# Mutating a nanobody against a phage tail protein

The target is a phage tail protein of bacterial origin, possibly a single domain of it, and the binder is a 126-residue nanobody (VHH). Nothing here was measured experimentally: all structures and binding effects are computational predictions.

Target sequence: MSTYFGQNTGSALAANGTECTIGQMTLVASKRCVGLPANGQLLSISSNTALFSLLGTTYGGNGTSTFALPDMRASTPNNMTWCICDSGIFPSAR

Starting nanobody: QVQLQESGGGLVQAGGSLRLSCAASGSTSGIEFMGWYRQAPGKEREFVAGITRGGTARYADSVKGRFTISRDNAKNTVYLQMNSLKPEDTAVYYCAVLVPVWNPARQRTVGVRLYWGQGTQVTVSS

The predicted pose of the binder on its target:
């Protein structure tokens, strides 16, 4: 059985038709993210393996079933939202 | 489109070793991540170990120092060397790989897809 990443989420595609880079942080002036709001929440590793492969447990989580996103709320100016791309171009090592 | 062939599972006494292999075939250009998850009966699937195309390895805390992950990019194969096995390691082990999704109309990658193997049983007797 295969599990499709990004098919059951609001995929993080750029408004101009260019896919975002997974792990890229973008500050937006609304509460709606193309990806996920960076609010320090725990995510399932199995459902978010692409982000996990990049972030590991740098921002928290137990490293077996969960990992955390950065919590950017204290650094968010003017009631904007920091967003992280969770589906898009994988930033491969060069 | 991507097929995963797992092998190397079985029954082993505590303290023993096993080596799991998972070969990916099909539309496998650019596999970004290869890894192993496991699931014991009545428990949720948990991450064991994974390795990126660039060679960065990550391990669950419960297996660090005992398990070693590696990959052969030319063969699209990931290996898990499991040493000093414990009864707590008993589970079905699943191979998982992340493959970019190419859109030929847009001539670009539009996402990634995670593929899972069918699983191989590892049983560690006390």
């Amino acid at each position: 059985m295969s599990t499709y990443f990004g098919q059951n989420t609001g995929s993080a595609l750029a408004a101009n038709g260019t896919e975002c880079t997974i792990g890229q942080m973008t500050l937006v002036a609304s509460k709606r993210c193309v990806g996920l709001p960076a609010n320090g929440q725990l995510l399932s590793i199995s459902s978010n393996t692409a982000l996990f492969s990049l972030l590991g447990t740098t921002y928290g989580g137990n490293g077996t079933s969960t990992f955390a996103l950065p919590d950017m709320r204290a650094s968010t100016p003017n009631n904007m939202t920091w967003c992280i791309c969770d589906s898009g171009i994988f930033p491969s090592a060069r | 489109q991507v097929q995963l062939q797992e092998s190397g599972g079985g029954l082993v006494q505590a303290g023993g070793s096993l080596r799991l292999s998972c070969a990916a075939s099909g539309s496998t250009s650019g596999i970004e991540f290869m890894g192993w998850y496991r699931q014991a009966p009545g428990k949720e699937r948990e991450f064991v170990a994974g390795i990126t195309r660039g060679g960065t390895a990550r391990y669950a805390d419960s297996v660090k120092g005992r398990f070693t992950i590696s990959r052969d990019n030319a063969k699209n194969t990931v290996y898990l060397q499991m040493n000093s096995l414990k009864p707590e390691d008993t589970a079905v082990y699943y191979c998982a790989v992340l493959v970019p999704v190419w859109n030929p109309a847009r001539q670009r990658t539009v996402g990634v897809r995670l593929y899972w193997g069918q699983g191989t049983q590892v049983t560690v007797s006390s």

Numbering runs sequentially along each chain, without an antibody scheme. Mutations always refer to the binder.

The starting design sits mainly against the target's helical stretch from Ile45 to Leu55. Binder Phe33 in CDR1, Tyr37 in the framework, and Leu98 and Leu114 in CDR3 gather around target Thr49. Framework Phe47 rests against target Ile45, Phe52 and Thr64, while Arg58 in CDR2 hydrogen-bonds to the helix backbone. Elsewhere, binder Glu32 and Val112 meet target Phe90, and Arg106 forms a salt bridge with target Glu19. This design is the first lead, and each candidate is built from the current lead and compared with it.

## L98V + R113E

In CDR3, Leu98 lies against target Thr49 and Ala50, while Arg113 only grazes target Phe5. The predicted binding verdict for L98V + R113E: much worsened.

No reliable pose emerges. The shorter valine may fail to reach the helix, or the charge reversal at 113 may be unwelcome.

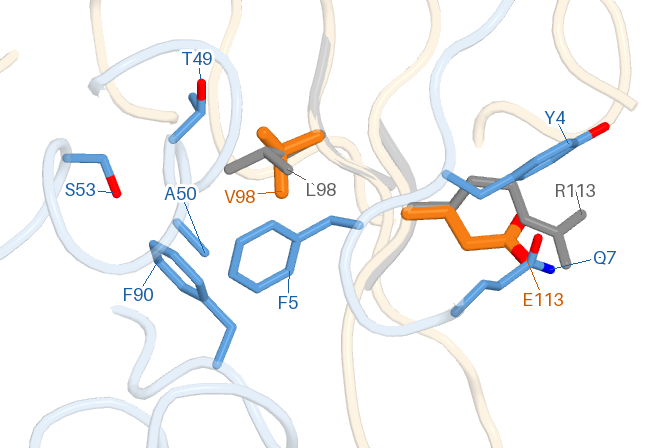
L98V + R113E laid onto the lead's pose near target Phe5, Thr49 and Ala50, with old side chains gray, new ones orange and target residues blue. The close-ups each come from a single predicted structure, whose polar contacts are dashed; the description keeps to bonds found in a majority of the models.

## E32D + R58K + Y115D

Glu32 contacts target Phe90, and Tyr115 in CDR3 has no steady partner. Arg58 lies against target Phe52 and Gly56 and hydrogen-bonds to the backbone of Ser53 and Leu54. For this variant, we'd expect binding to be far weaker than the current lead's.

The binder cannot be placed with confidence. Lysine keeps the charge but lacks arginine's flat, branched hydrogen-bonding group, one plausible cause among the three mutations.

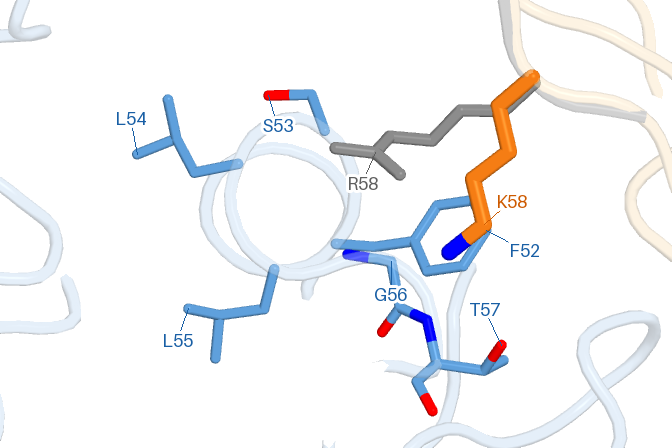
R58K laid onto the lead's pose, beside target residues Phe52 to Thr57.

## R58P

Here Arg58, with its bonds to the target helix backbone, is replaced alone. Carrying R58P, the binder is predicted to bind much worse than the current lead.

No dependable pose is found. Exposed carbonyls at the end of a helix welcome a positive hydrogen-bond donor, which proline cannot supply. Proline may also distort the binder's own backbone.

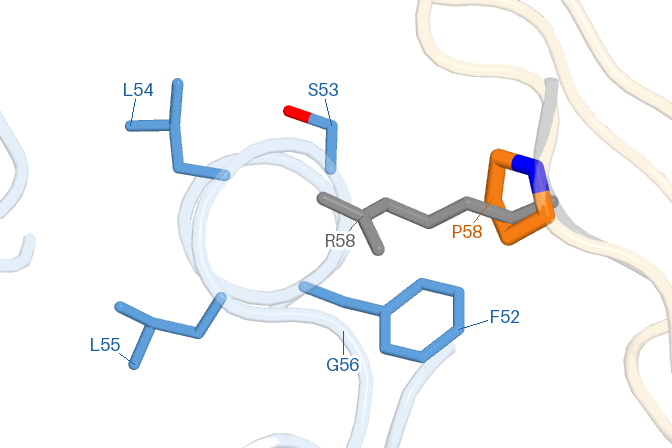
R58P laid onto the lead's pose, beside target residues Phe52 to Gly56.

## T109F

Thr109 in CDR3 merely brushes target Ile89. In the modelled complex, T109F is an affinity-enhancing change.

Phenylalanine brushes Ile89 just as lightly, so its contacts do not explain the gain; an effect on loop shape is possible. T109F is carried forward in the new lead.

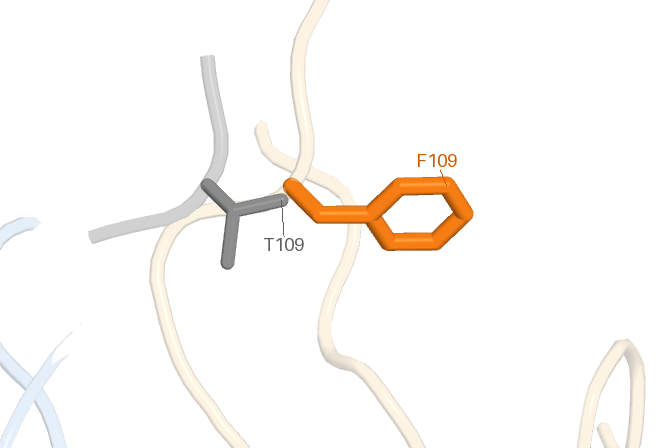
T109F, with no target residue close enough to be drawn.

## L114D

In the current lead, Leu114 rests against target Thr49 and pairs its backbone with that of Thr3, in a target strand. The predicted verdict on binding for L114D: sharply worsened.

The complex has no trustworthy pose. Burying a carboxylate is costly unless hydrogen-bond partners are well placed, and in this version of the binder they may not be.

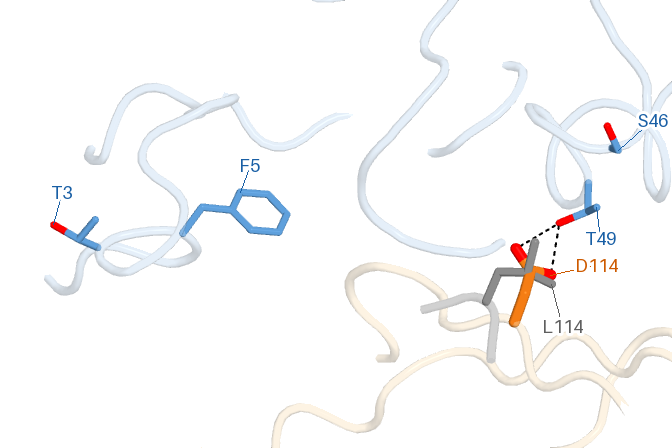
L114D near target Thr3, Phe5, Ser46 and Thr49.

## R58S + Y115N

Arg58 still bonds to the target helix, and Tyr115 now contacts target Ser2. For R58S + Y115N, we'd expect much weaker binding than the current lead's.

The placement is unresolved. Serine is probably too short to reach the helix backbone, although losing the tyrosine could contribute.

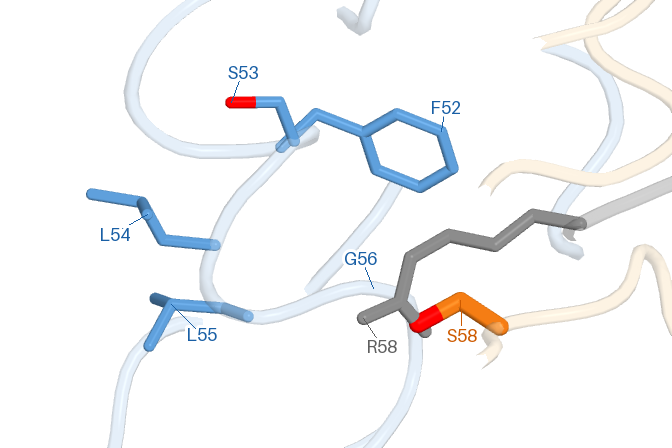
R58S beside target residues Phe52 to Gly56.

## L98Q + V112I

Leu98 nestles among target Phe5, Thr49 and Ala50. Val112, also in CDR3, touches target Phe5 and Phe90 and forms a backbone hydrogen bond with Phe5. With L98Q + V112I, the binder is computed to bind far worse than the current lead.

No convincing pose results. Glutamine brings a polar amide into a largely hydrophobic patch, and isoleucine's extra carbon may crowd it.

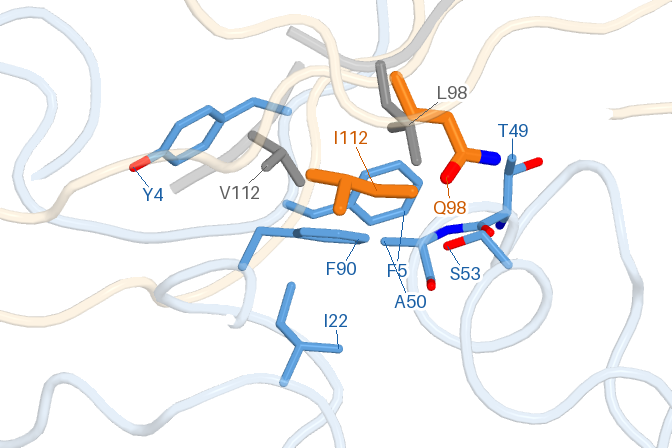
V112I and L98Q laid onto the lead's pose, near target Phe5, Thr49, Ala50 and Phe90.

## T52E + R106G

Thr52 in CDR2 lightly touches target Ser53, and Arg106 in CDR3 forms the salt bridge with target Glu19. The pair is predicted to be strongly affinity-reducing.

The binder finds no settled position. Glycine cannot form the salt bridge and may loosen the loop, while glutamate adds a charge beside the helix. Either could be responsible.

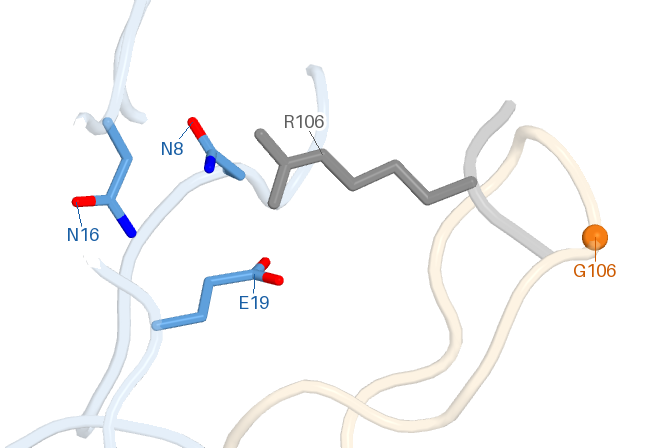
R106G laid onto the lead's pose, near target Asn8, Asn16 and Glu19.

## V112G + L114T

Val112 and Leu114 pair with the target strand through their backbones, and their side chains cover target Phe5, Phe90 and Thr49. The computed binding verdict for V112G + L114T: greatly worsened.

The pose is uncertain. Both mutations remove hydrophobic surface, and glycine's flexibility probably weakens the strand pairing.

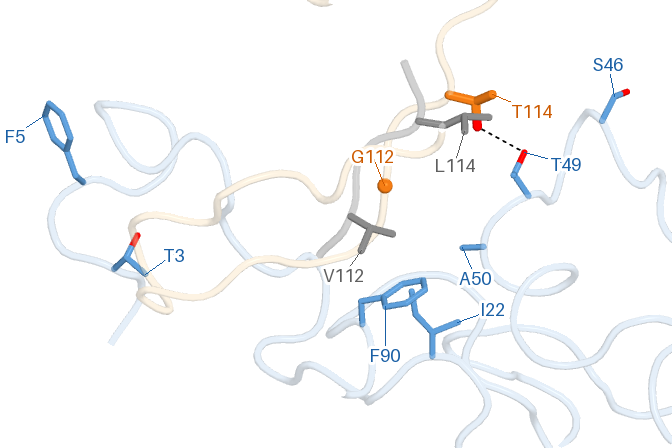
V112G + L114T near target Thr3, Phe5, Thr49 and Phe90.

## R106N + Y115L

These mutations replace the binder's partners for target Glu19 and Ser2, respectively. We'd expect the variant to bind far more weakly than the current lead.

Neither new residue holds a steady contact, and Val112 leaves target Phe90. Arg58 gains contacts with target Phe52 and Ser53, but these apparently cannot offset the losses along CDR3.

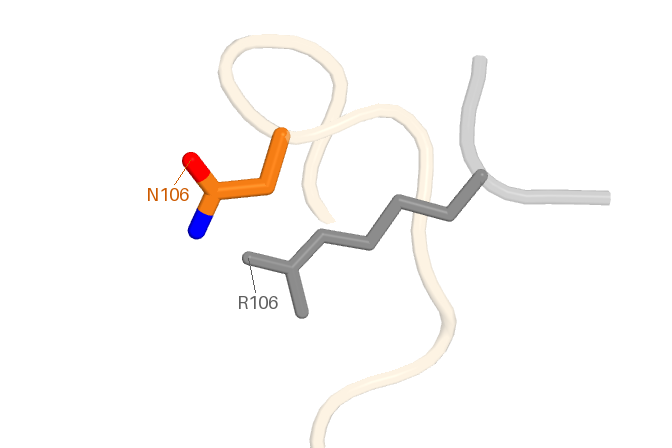
R106N with the old binder laid onto the new pose, and no target residue near enough to be drawn.

## T52Y + N103R + V112L

Thr52 skims target Ser53, Asn103 in CDR3 has no stable contact, and Val112 sits against target Phe5 and Phe90. Carrying all three mutations, the binder is predicted to bind much worse than the current lead.

No credible pose is obtained. Each replacement is larger, so crowding is plausible, particularly at 112, though no single mutation can be blamed.

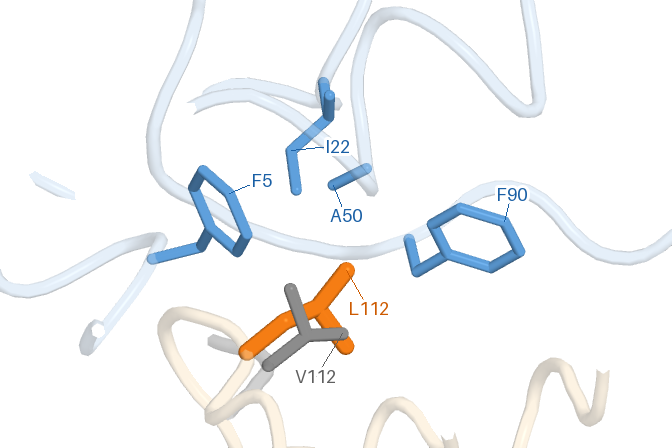
V112L among target Phe5, Ile22, Ala50 and Phe90.

## R113L + Y115F

Arg113 hydrogen-bonds to target Ser2 and lies against Tyr4, while Tyr115 also touches Ser2. In the model, R113L + Y115F is an affinity-reducing change.

The pose shifts, and neither position keeps a steady contact. Both mutations remove polar groups, which the target's exposed N-terminal strand seems to prefer.

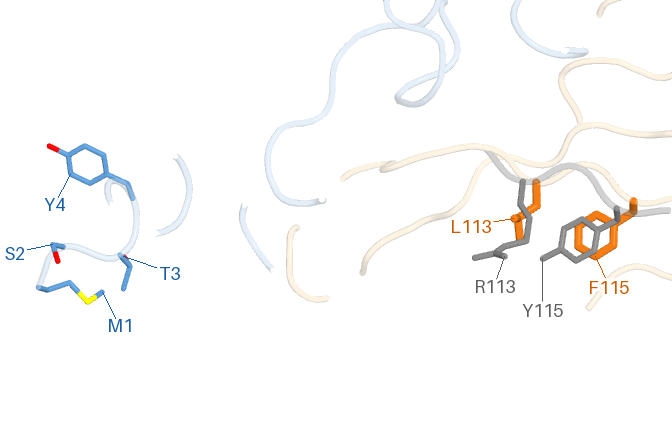
R113L + Y115F beside target Met1, Ser2, Thr3 and Tyr4.

## T56I + F109Q + L114D

Thr56 in CDR2 has no steady partner, Phe109 grazes target Ile89, and Leu114 contacts target Thr3 and Thr49. The predicted binding verdict for this trio: improved.

Gln109 lies against target Ile89 and Phe90 and hydrogen-bonds to the Phe90 backbone. Asp114 keeps the backbone pairing with target Thr3, touches Phe5, and adds hydrogen bonds involving Ser2, Thr3 and Thr49. Ile56 makes no lasting contact. Framework Glu44 gains a hydrogen bond to target Ser65 and Leu98 reaches Phe90, while Phe33 and Tyr37 give up some helix contacts.

L114D alone was strongly unfavorable, so context matters. Gln109 may position the loop so that the aspartate finds partners, but its role is not isolated. All three mutations enter the new lead.

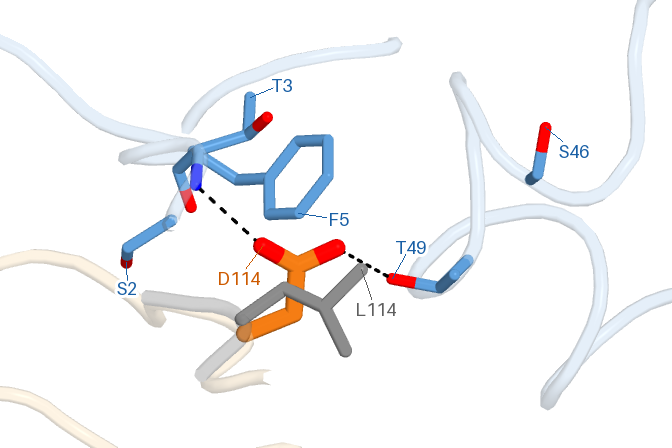
L114D among target Ser2, Thr3, Phe5, Ser46 and Thr49.

## R58G + V112S + D114N

Arg58 bonds to the backbone of target Ser53, Val112 meets target Phe5 and Phe90, and Asp114 links the target's strand and helix. For this variant, we'd expect binding far weaker than the current lead's.

No pose can be trusted. A hydrogen-bonding side chain, a hydrophobic contact and a negative charge disappear together, and any of these losses might matter.

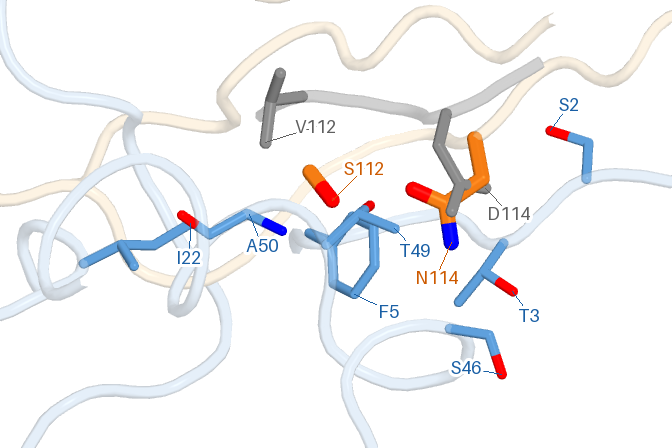
V112S and D114N laid onto the lead's pose, near target Ser2, Thr3, Phe5 and Thr49.

## R106Y + V110K + V112W

Arg106 now touches target Asn16, the Val110 backbone hydrogen-bonds to target Tyr4, and Val112 pairs with target Phe5. With these mutations, the binder is modelled as binding much worse than the current lead.

The pose moves. Trp112 pairs with target Gly10 and Lys110 with Ala12, while Tyr106 has no steady contact. Framework Arg45 and Tyr94 take up target Phe5 as Leu98 leaves it, and Glu44 loses target Ser65. Tryptophan may be too large for the valine's site, and the new contacts apparently do not compensate.

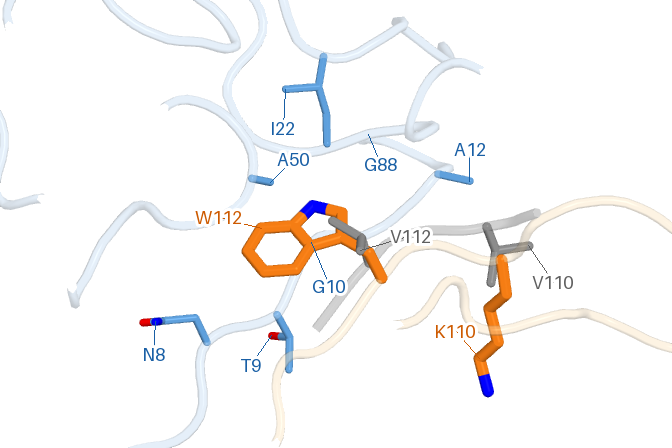
V112W and V110K near target Asn8, Thr9, Gly10, Ala12 and Ile22.

## L98M + R108T

Leu98 contacts target Phe5, Thr49, Ala50 and Phe90, while Arg108 in CDR3 brushes target Asn16 and Gly17. The pair is computed to be affinity-reducing.

In a shifted pose, Met98 keeps those partners except Phe5, and Thr108 skims target Glu19 and Ile89. Phe33 and Tyr37 gain helix contacts, but Glu44 loses target Ser65 and Gln109 no longer rests on Phe90. Leucine's branched shape may fill this site better, though R108T could also contribute.

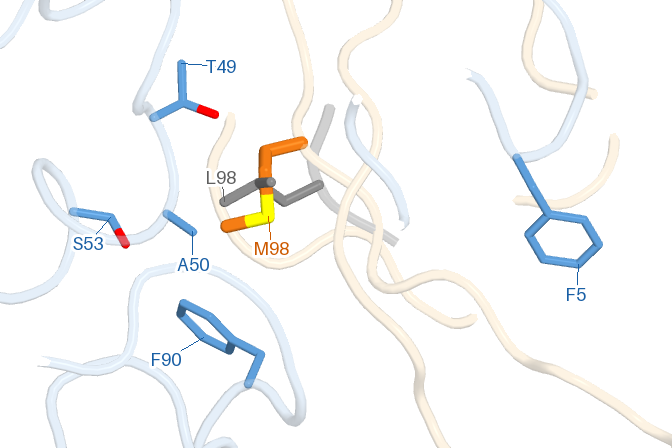
L98M among target Phe5, Thr49, Ala50, Ser53 and Phe90.

## E32D + R58K

Glu32 lies against target Phe90, and Arg58 contacts target Ser53 and Gly56. Both mutations preserve charge. The predicted binding verdict: markedly worsened.

As when this pair came with Y115D, no reliable pose appears. Charge alone seems insufficient, and reach or hydrogen-bond geometry probably matters at one or both positions.

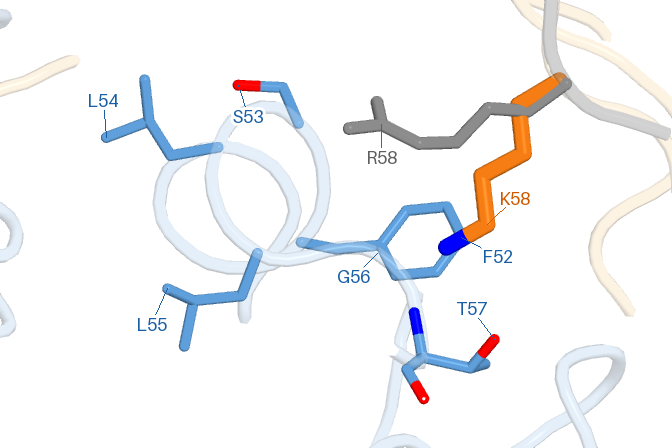
R58K laid onto the lead's pose, next to target residues Phe52 to Thr57.

## V110K + G111H + V112A

Val110 and Val112 hydrogen-bond to target Tyr4 and Phe5 through their backbones, and Gly111 between them lightly touches the target strand and nearby loops. We'd expect this variant's binding to be much weaker than the current lead's.

The pose changes. Ala112 still touches target Phe90 but pairs with Gly88, which His111 also contacts and Lys110 grazes. Leu98 loses target Phe5, and Glu44 loses Ser65. Added bulk at 111 or lost bulk at 112 may pull CDR3 off the strand.

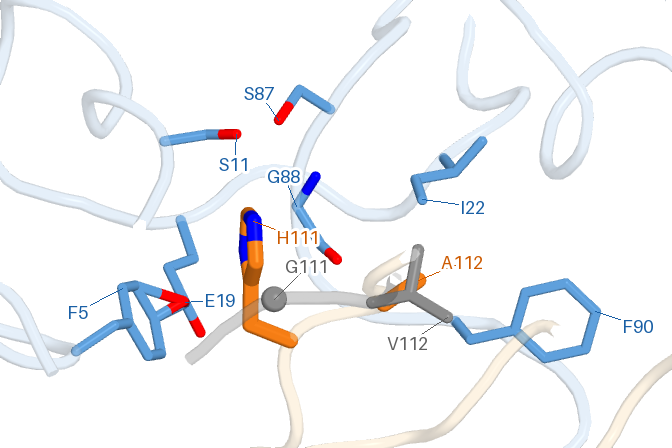
V112A and G111H near target Phe5, Gly88 and Phe90.

## F33W + N103D

Phe33 in CDR1 rests against target Ser53, and Asn103 has no steady partner. Carrying F33W + N103D, the binder is predicted to bind better than the current lead.

Trp33 touches both target Phe52 and Ser53, while Asp103 has no stable contact. Val110 gains a backbone hydrogen bond with target Gln7, and Asp114 adds packing against Thr49. The larger ring plausibly covers more of the helix, but an indirect effect of N103D cannot be excluded. Both mutations are kept.

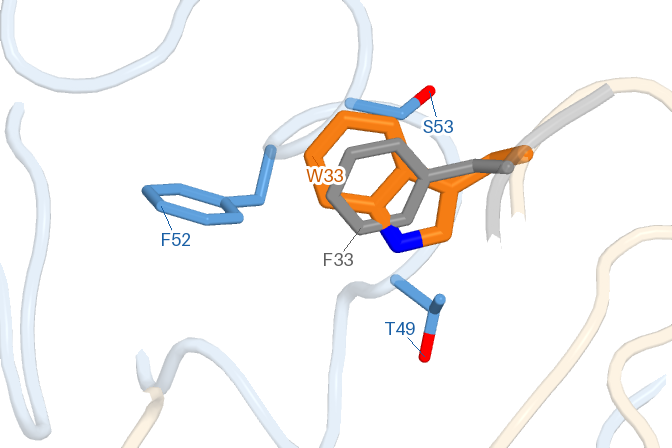
F33W beside target Thr49, Phe52 and Ser53.

## The resulting design

The best design differs from the start by F33W + T56I + N103D + T109Q + L114D. It is predicted to bind far better than the starting nanobody, with moderate confidence in the modelled interface.

Final nanobody: QVQLQESGGGLVQAGGSLRLSCAASGSTSGIEWMGWYRQAPGKEREFVAGITRGGIARYADSVKGRFTISRDNAKNTVYLQMNSLKPEDTAVYYCAVLVPVWDPARQRQVGVRDYWGQGTQVTVSS

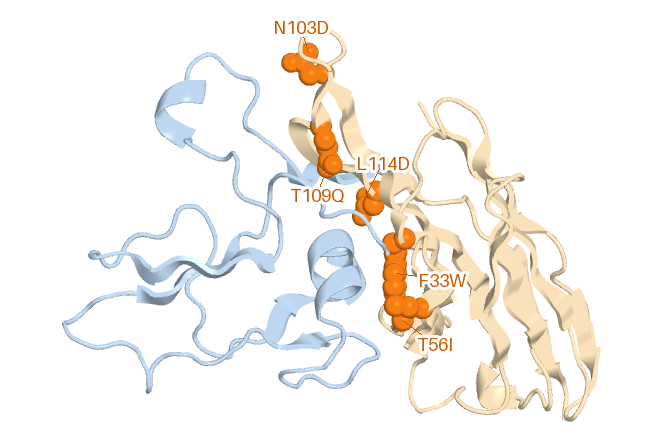
The whole final complex, with the target pale blue, the binder pale orange and side chains that differ from the start as orange spheres.

## What this target wants from a binder

Along the target helix, the predictions favor arginine at binder position 58 to bond with the backbone of Ser53 and Leu54. Every candidate replacing it fared much worse, although only R58P tested it alone. They also favor an aromatic residue at 33, tryptophan in the best design. Framework Phe47, Glu46 and Glu44 hold the target's Thr64 and Ser65 loop but were never varied.

At the target's N-terminal strand, the favored CDR3 pairs through the backbones of Val110, Val112 and Asp114, with Arg113 bonding to target Ser2. Leu98 and Val112 supply branched hydrophobic side chains against target Phe5 and Phe90. Gln109 bonds to the Phe90 backbone, and Arg108 now provides the salt bridge to target Glu19. Aspartate at 114 is favored only in context, having helped form a better candidate alongside T56I + F109Q.

The predictions argue against resizing Val112, replacing Leu98, or stripping polar groups from 113 and 115, though all were tested only in combinations. They also give little reward to new contacts gained by pulling CDR3 away from the target strand.